Sequence changes in a minibinder against ribosomal protein uL23

The target was large ribosomal subunit protein uL23 from Caldivirga maquilingensis.

Target sequence: MSTQPIITRFVLTEKAIRLAEKENTLTIVVPRSVNKKVIKDYVEKAYKVKVIDVRTLITMEGEKKAYVRLSSENNAIELLTNLGLL

Starting binder sequence: QPYPVEYGEGPGDALFRLNFLARLLREKLEGKGFPPELFRKLRAFERKARRLRREVERIRGLRGERRAVERAIVADARREFRAILEEARAAQ

This is the structural model for those sequences.
């Protein structure tokens, strides 16, 4: 365990799956204290992908939801499948 | 499963996922010499899952009995998809 995991969970609702398929975008939940740069660096290193955009919002439950768009050289659905999440 | 995952919580979301997974499987198997009847079963299952999703999303007013029926619908759909998946694995 060389790096502390920052992803609380993956979101695979219908909307999240459509974003992954249509926008090449992962939807994850992270702690509120984690900023966009930390999210980008972690996802790139952990999954060996290139991240071109990270957007965040605070949910009604007080958690930070992140939308992580991957470069076209990577496939978000393929990543989720390889992780065994789909 | 190595990570916690938040899925949609309703039977409609479950049927959406089954429809999506069936499409992914059909696309993954295309062009690899799998039997044509397997693709017919997958396409039929995709249509069925989409139809069942619309039905469960339309049903209102039922309480515990509705949830039991919905759970049964999802359970049956999962069993059907699993059978198709095993057929695909056996044909490899």
């Amino acid at each position: 365990m060389s790096t502390q995991p920052i992803i609380t969970r993956f979101v695979l609702t219908e909307k999240a799956i459509r974003l992954a398929e249509k926008e090449n975008t992962l939807t994850i939940v992270v702690p509120r204290s984690v900023n966009k740069k930390v999210i980008k660096d972690y996802v790139e290193k952990a999954y060996k992908v290139k991240v071109i955009d990270v957007r965040t919002l605070i949910t009604m439950e007080g958690e930070k939801k992140a939308y992580v768009r991957l470069s076209s050289e990577n496939n978000a659905i393929e990543l989720l499948t390889n992780l065994g999440l789909l | 499963q190595p990570y916690p995952v938040e899925y949609g919580e309703g039977p409609g979301d479950a049927l959406f996922r089954l429809n999506f997974l069936a499409r992914l499987l059909r696309e993954k198997l295309e062009g690899k010499g799998f039997p044509p009847e397997l693709f017919r079963k997958l396409r039929a299952f995709e249509r069925k899952a989409r139809r069942l999703r619309r039905e469960v999303e339309r049903i209102r007013g039922l309480r515990g009995e509705r949830r039991a029926v919905e759970r049964a619908i999802v359970a049956d759909a999962r069993r059907e998809f699993r059978a198709i998946l095993e057929e695909a694995r056996a044909a490899q």

All structures and all effects of sequence changes were predicted by computation rather than measured.

On a first assessment, the binder swaps Tyr7Phe and Arg23Met together seemed to hurt predicted binding. Tyr7, in the binder's opening loop, had rested on target Leu12 and hydrogen-bonded to the backbone of target Leu85, while Arg23 in helix 1 had formed a salt bridge with target Glu21. Removing either polar group could have been responsible, but the variant could not be placed reliably on the target. The starting design remained the running best.

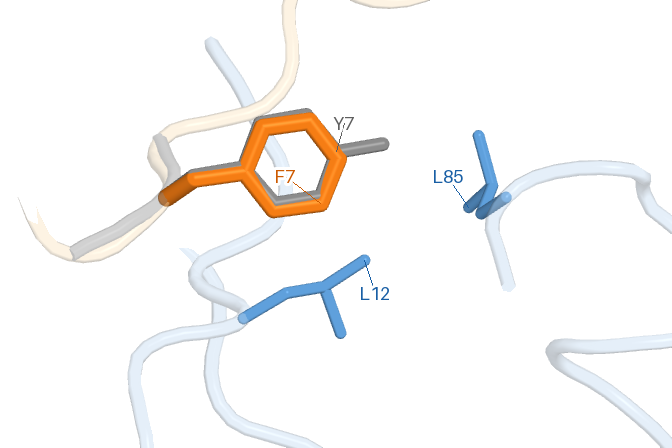
Tyr7Phe beside target Leu12 and Leu85, with the old side chain in gray, the new one in orange and target residues in blue. Each close-up shows one of several predicted models, with close polar atoms joined by dashes; the discussion ignores those that don't recur across predictions.

The loop pair Pro2Thr and Gly8Phe counted as a loss for modelled binding. Pro2 had only grazed target Leu83, and Gly8 target Leu12 and Thr13, so the old contacts explained little, and no dependable new arrangement emerged. Proline's rigidity or glycine's flexibility may have helped shape the loop.

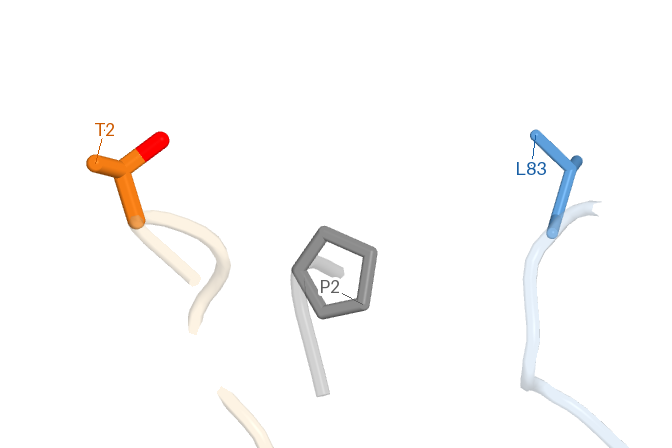
Pro2Thr near target Leu83, with the variant laid onto the earlier design's pose.

Versus the running best, Gln1Met was predicted to bind about equally well and was not kept. The binder's terminal glutamine had brushed target Gly84 and Leu85, whereas methionine made no lasting contact. Binder Tyr3 gained a hydrogen bond to target Tyr47 without evident net benefit.

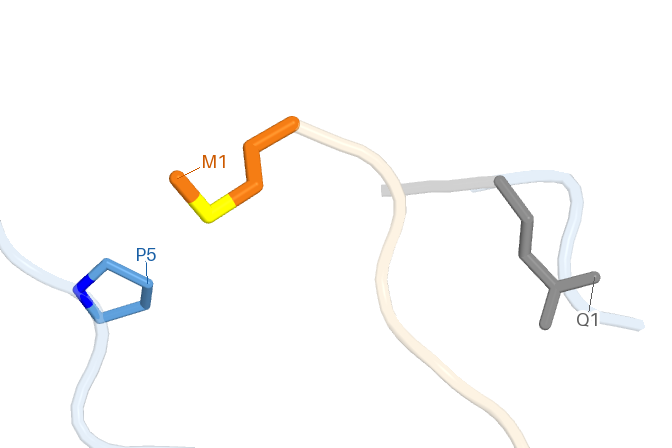
Gln1Met near target Pro5, with the old binder laid onto the new pose.

For Phe16Ile, the computed binding outlook was strongly negative. From binder helix 1, Phe16 had lain against Glu14, Ile17 and Arg18 on a target helix, and with isoleucine the binder's placement became uncertain. Both residues are hydrophobic, which suggested that this patch needed the reach and flat face of the ring.

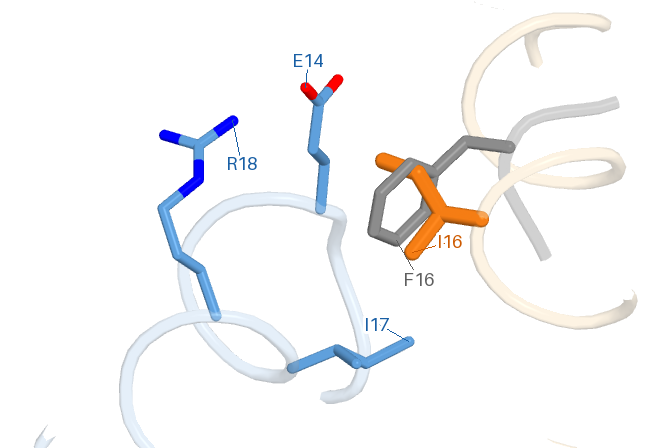
Phe16Ile with target Glu14, Ile17 and Arg18.

Leu25Ala seemed neutral for predicted binding and was not carried forward. Neither leucine nor alanine at this helix 1 position touched the target consistently, which probably explained why trimming the side chain mattered little.

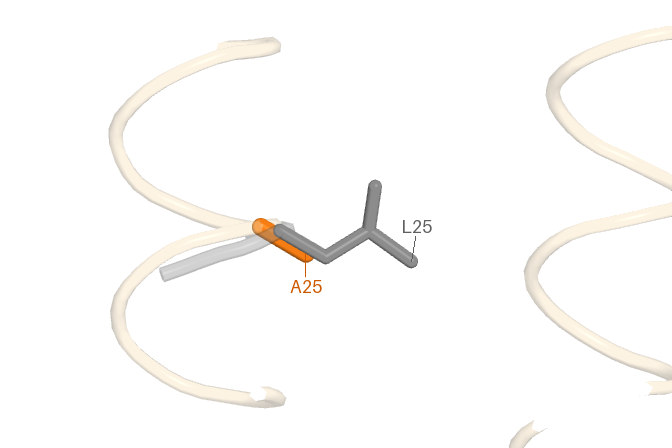
Leu25Ala, with no target residue close enough to be drawn.

Phe16Pro with Leu24Tyr rated as a heavy loss for modelled binding and gave no trustworthy complex. Proline removed the ring that had covered target Glu14, Ile17 and Arg18, and may also have distorted helix 1. Farther along that helix, tyrosine put a larger, more polar group where Leu24 had met target Ile77, although its share of the loss could not be separated.

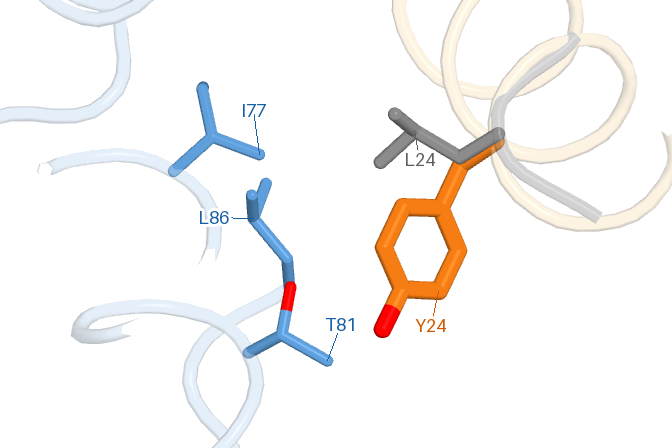
Leu24Tyr with target Ile77, Thr81 and Leu86, the variant superimposed on the earlier design's pose.

Compared with the running best, Phe16Arg plus Leu21Ile was expected to bind far worse. Arginine replaced the aromatic contact with a positive charge that target Arg18 might have repelled, and isoleucine reshaped a helix 1 side chain that had leaned on target Leu86. With no reliable bound structure, neither effect could be confirmed.

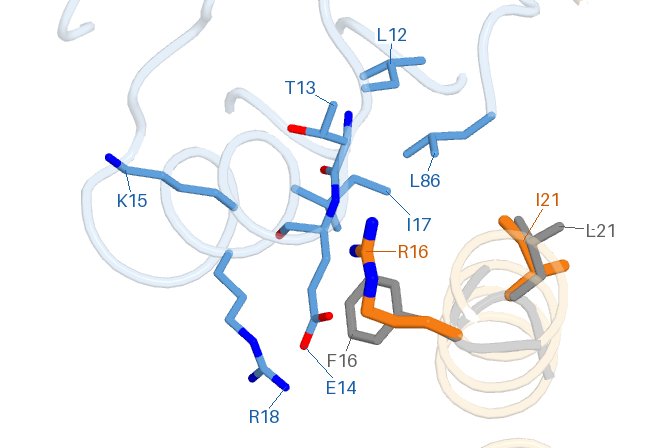
Phe16Arg and Leu21Ile laid onto the earlier design's pose, with target residues including Glu14, Ile17, Arg18 and Leu86.

The predicted outlook for Phe16Asn with Phe20Asp was sharply unfavorable, and the binding mode was left unresolved. One helical turn from Phe16, binder Phe20 had nestled among target Ile17, Glu21, Ile77 and Leu86. Two small polar residues presumably covered this largely hydrophobic surface poorly, and aspartate might also have been repelled by target Glu21.

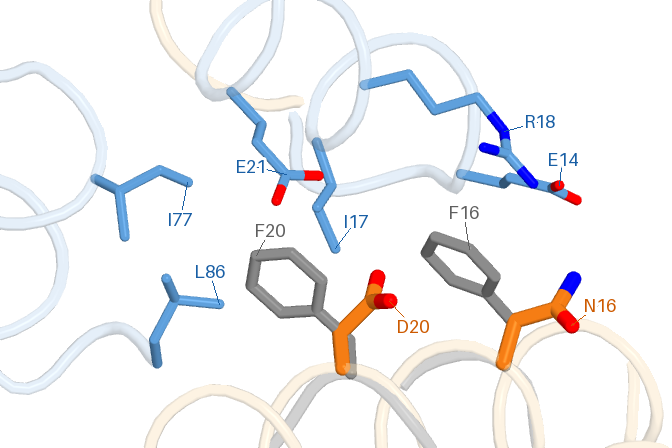
Phe20Asp and Phe16Asn laid onto the earlier design's pose, with target Glu14, Ile17, Arg18, Glu21, Ile77 and Leu86.

Gln1Ser with Leu21Gln appeared to leave computed binding about unchanged and was not adopted. Ser1 skimmed target Leu83 in addition to Gly84 and Leu85, while Gln21 kept only a glancing contact with target Leu86, against which leucine had packed. Binder Tyr3 gained packing and a hydrogen bond with target Tyr47. The leucine contact was therefore either minor or offset by the other changes.

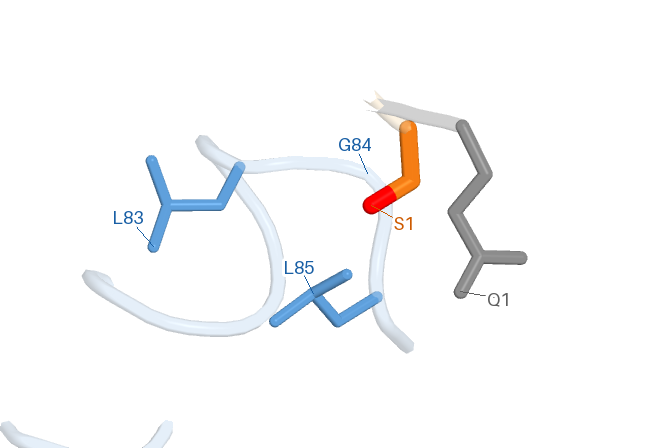
Gln1Ser with target Leu83, Gly84 and Leu85.

Phe16Asn alone amounted to a large loss in predicted binding. The small amide presumably could not replace the ring across target Glu14, Ile17 and Arg18, and the binder found no well-defined position. This swap was thus enough for a severe decline even with binder Phe20 intact.

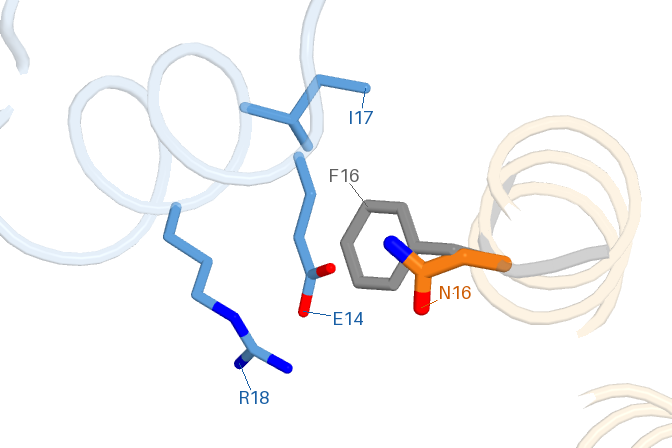
Phe16Asn with target Glu14, Ile17 and Arg18, the variant overlaid on the earlier design's pose.

Against the running best, Asp13Glu was predicted to bind better. Asp13, in helix 1, had merely held a negative charge near the likewise negative target Glu14. Glutamate remained near that charge, but also packed against the target residue and hydrogen-bonded to its backbone. One extra methylene apparently supplied the necessary reach, and this variant became the running best.

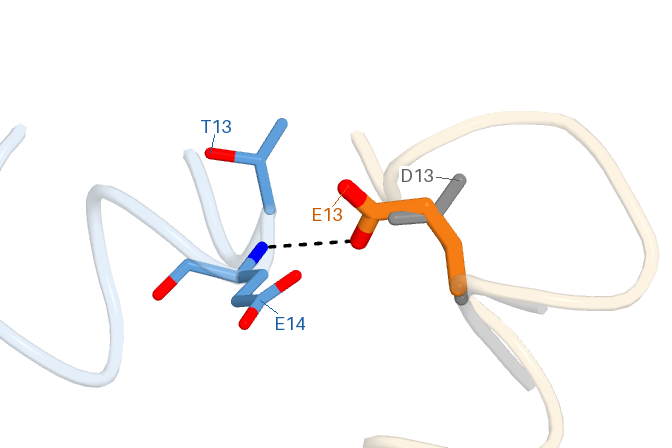
Asp13Glu with target Thr13 and Glu14.

On that background, the modelled binding outlook for Phe20Tyr was negative, so phenylalanine stayed. Phe20 had contacted target Ile17, Ile77 and Leu86. Tyrosine retained both isoleucines but traded Leu86 for target Glu21, and binder Phe16 lost its packing against target Arg18. The added hydroxyl may have suited the hydrophobic patch poorly and shifted the neighboring ring as well.

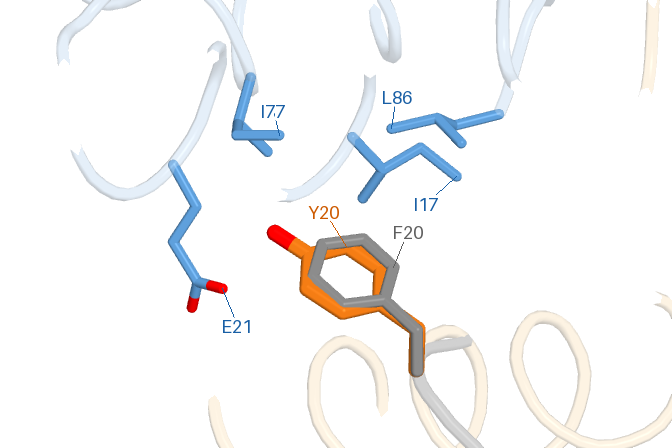
Phe20Tyr with target Ile17, Glu21, Ile77 and Leu86.

Pro4Lys together with Glu65Asp seemed to help predicted binding, and both entered the running best. In the binder's loop, Lys4 preserved the backbone hydrogen bond to Phe10 on a target strand. It also packed against target Arg9, a contact that proline had made in the starting design but not in the Asp13Glu variant. Position 65, in helix 3, had no persistent target contact before or after. The loop swap was thus the more plausible contributor, but neither was tested alone.

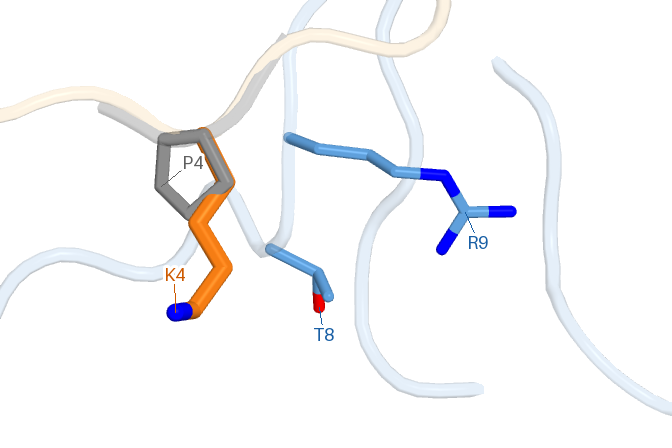
Pro4Lys with target Thr8 and Arg9.

Tyr3Phe could be called neutral for modelled binding, and tyrosine was retained. This loop residue had lain against target Phe10, Leu83 and Leu85 and hydrogen-bonded to target Tyr47, whereas phenylalanine packed against Phe10, Tyr47 and Leu85. The ring therefore appeared to matter more than its hydroxyl.

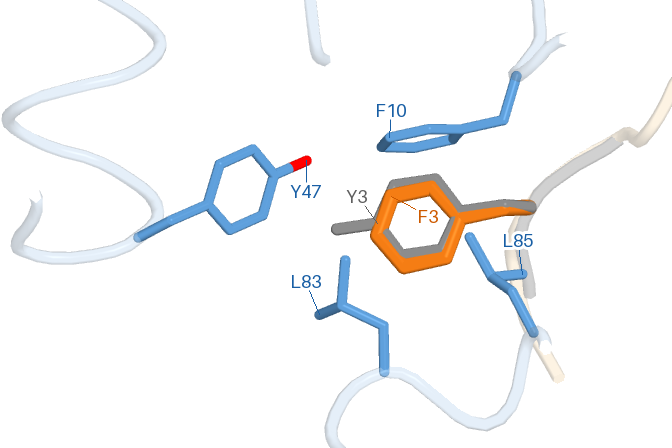
Tyr3Phe with target Phe10, Tyr47, Leu83 and Leu85.

Relative to the running best, Leu29Ala was expected to bind about as well and was set aside. This helix 1 position formed no stable contact with the target as either residue, consistent with a site outside the interface.

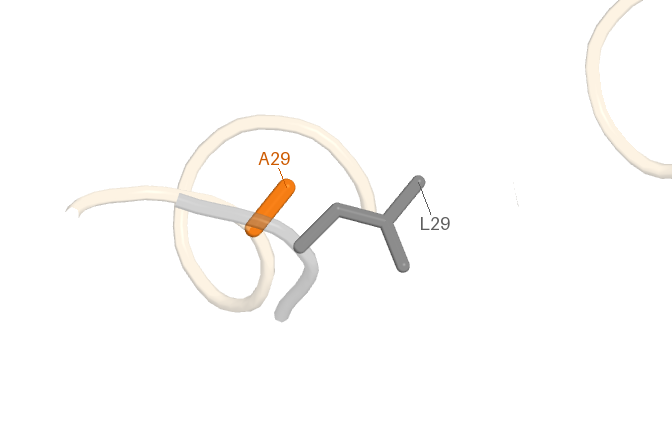
Leu29Ala, with no target residue near enough to appear.

For Arg53Lys, the computed binding outlook was positive, and the swap was kept. From helix 2, both arginine and lysine formed a salt bridge with target Glu14 while lying near the positive target Arg18. The only new feature was the approach of binder Glu57 to the like-charged target Glu14, so the contacts did not explain the gain. The slimmer lysine may simply have fitted more easily beside target Arg18.

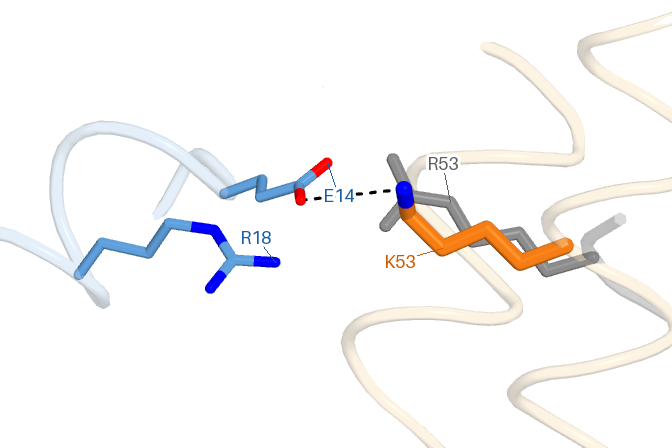
Arg53Lys with target Glu14 and Arg18.

The best design overall carried Pro4Lys, Asp13Glu, Arg53Lys and Glu65Asp. It was predicted to bind far better than the starting design, and its interface was modelled with confidence.

Final binder sequence: QPYKVEYGEGPGEALFRLNFLARLLREKLEGKGFPPELFRKLRAFERKARRLKREVERIRGLRGDRRAVERAIVADARREFRAILEEARAAQ

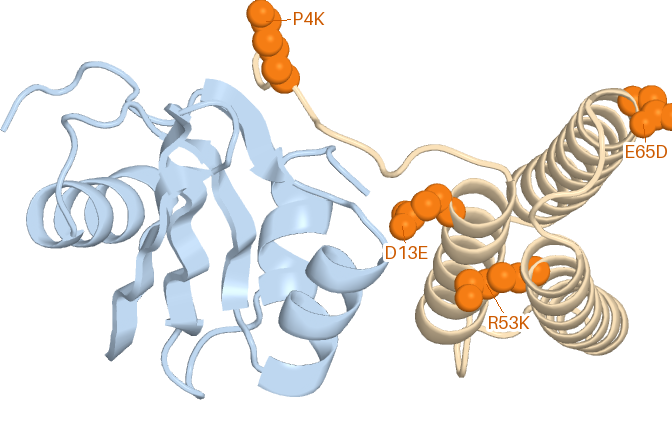
The final complex, with the target in pale blue, the binder in pale orange and side chains that differ from the start as orange spheres.

Taken together, the predictions favored a binder that set a hydrophobic helix face against the target's helices and an extended loop along its strand. On helix 1 they favored phenylalanine at position 16, across target Glu14, Ile17 and Arg18, and at position 20, against target Ile17, Ile77 and Leu86. Binder Leu24 extended that packing and Arg23 paired with target Glu21, although neither was changed alone. In the loop, binder positions 4 and 6 made backbone hydrogen bonds to the target, Glu6 paired with target Arg9, and Val5 and Tyr7 covered target Leu12. Either tyrosine or phenylalanine served at position 3, and lysine at position 4 was favored in combination with Asp65. Around target Glu14, the predictions preferred a glutamate at binder position 13, long enough to reach the backbone, and a salt-bridging lysine at position 53.

The clearest change to avoid was replacing binder Phe16, since every variant lacking it was predicted to bind far worse. The predictions also disfavored a hydroxyl on the ring at position 20, Tyr7Phe combined with Arg23Met, and Pro2Thr combined with Gly8Phe, whereas binder positions 1, 25 and 29 appeared tolerant of the swaps tried.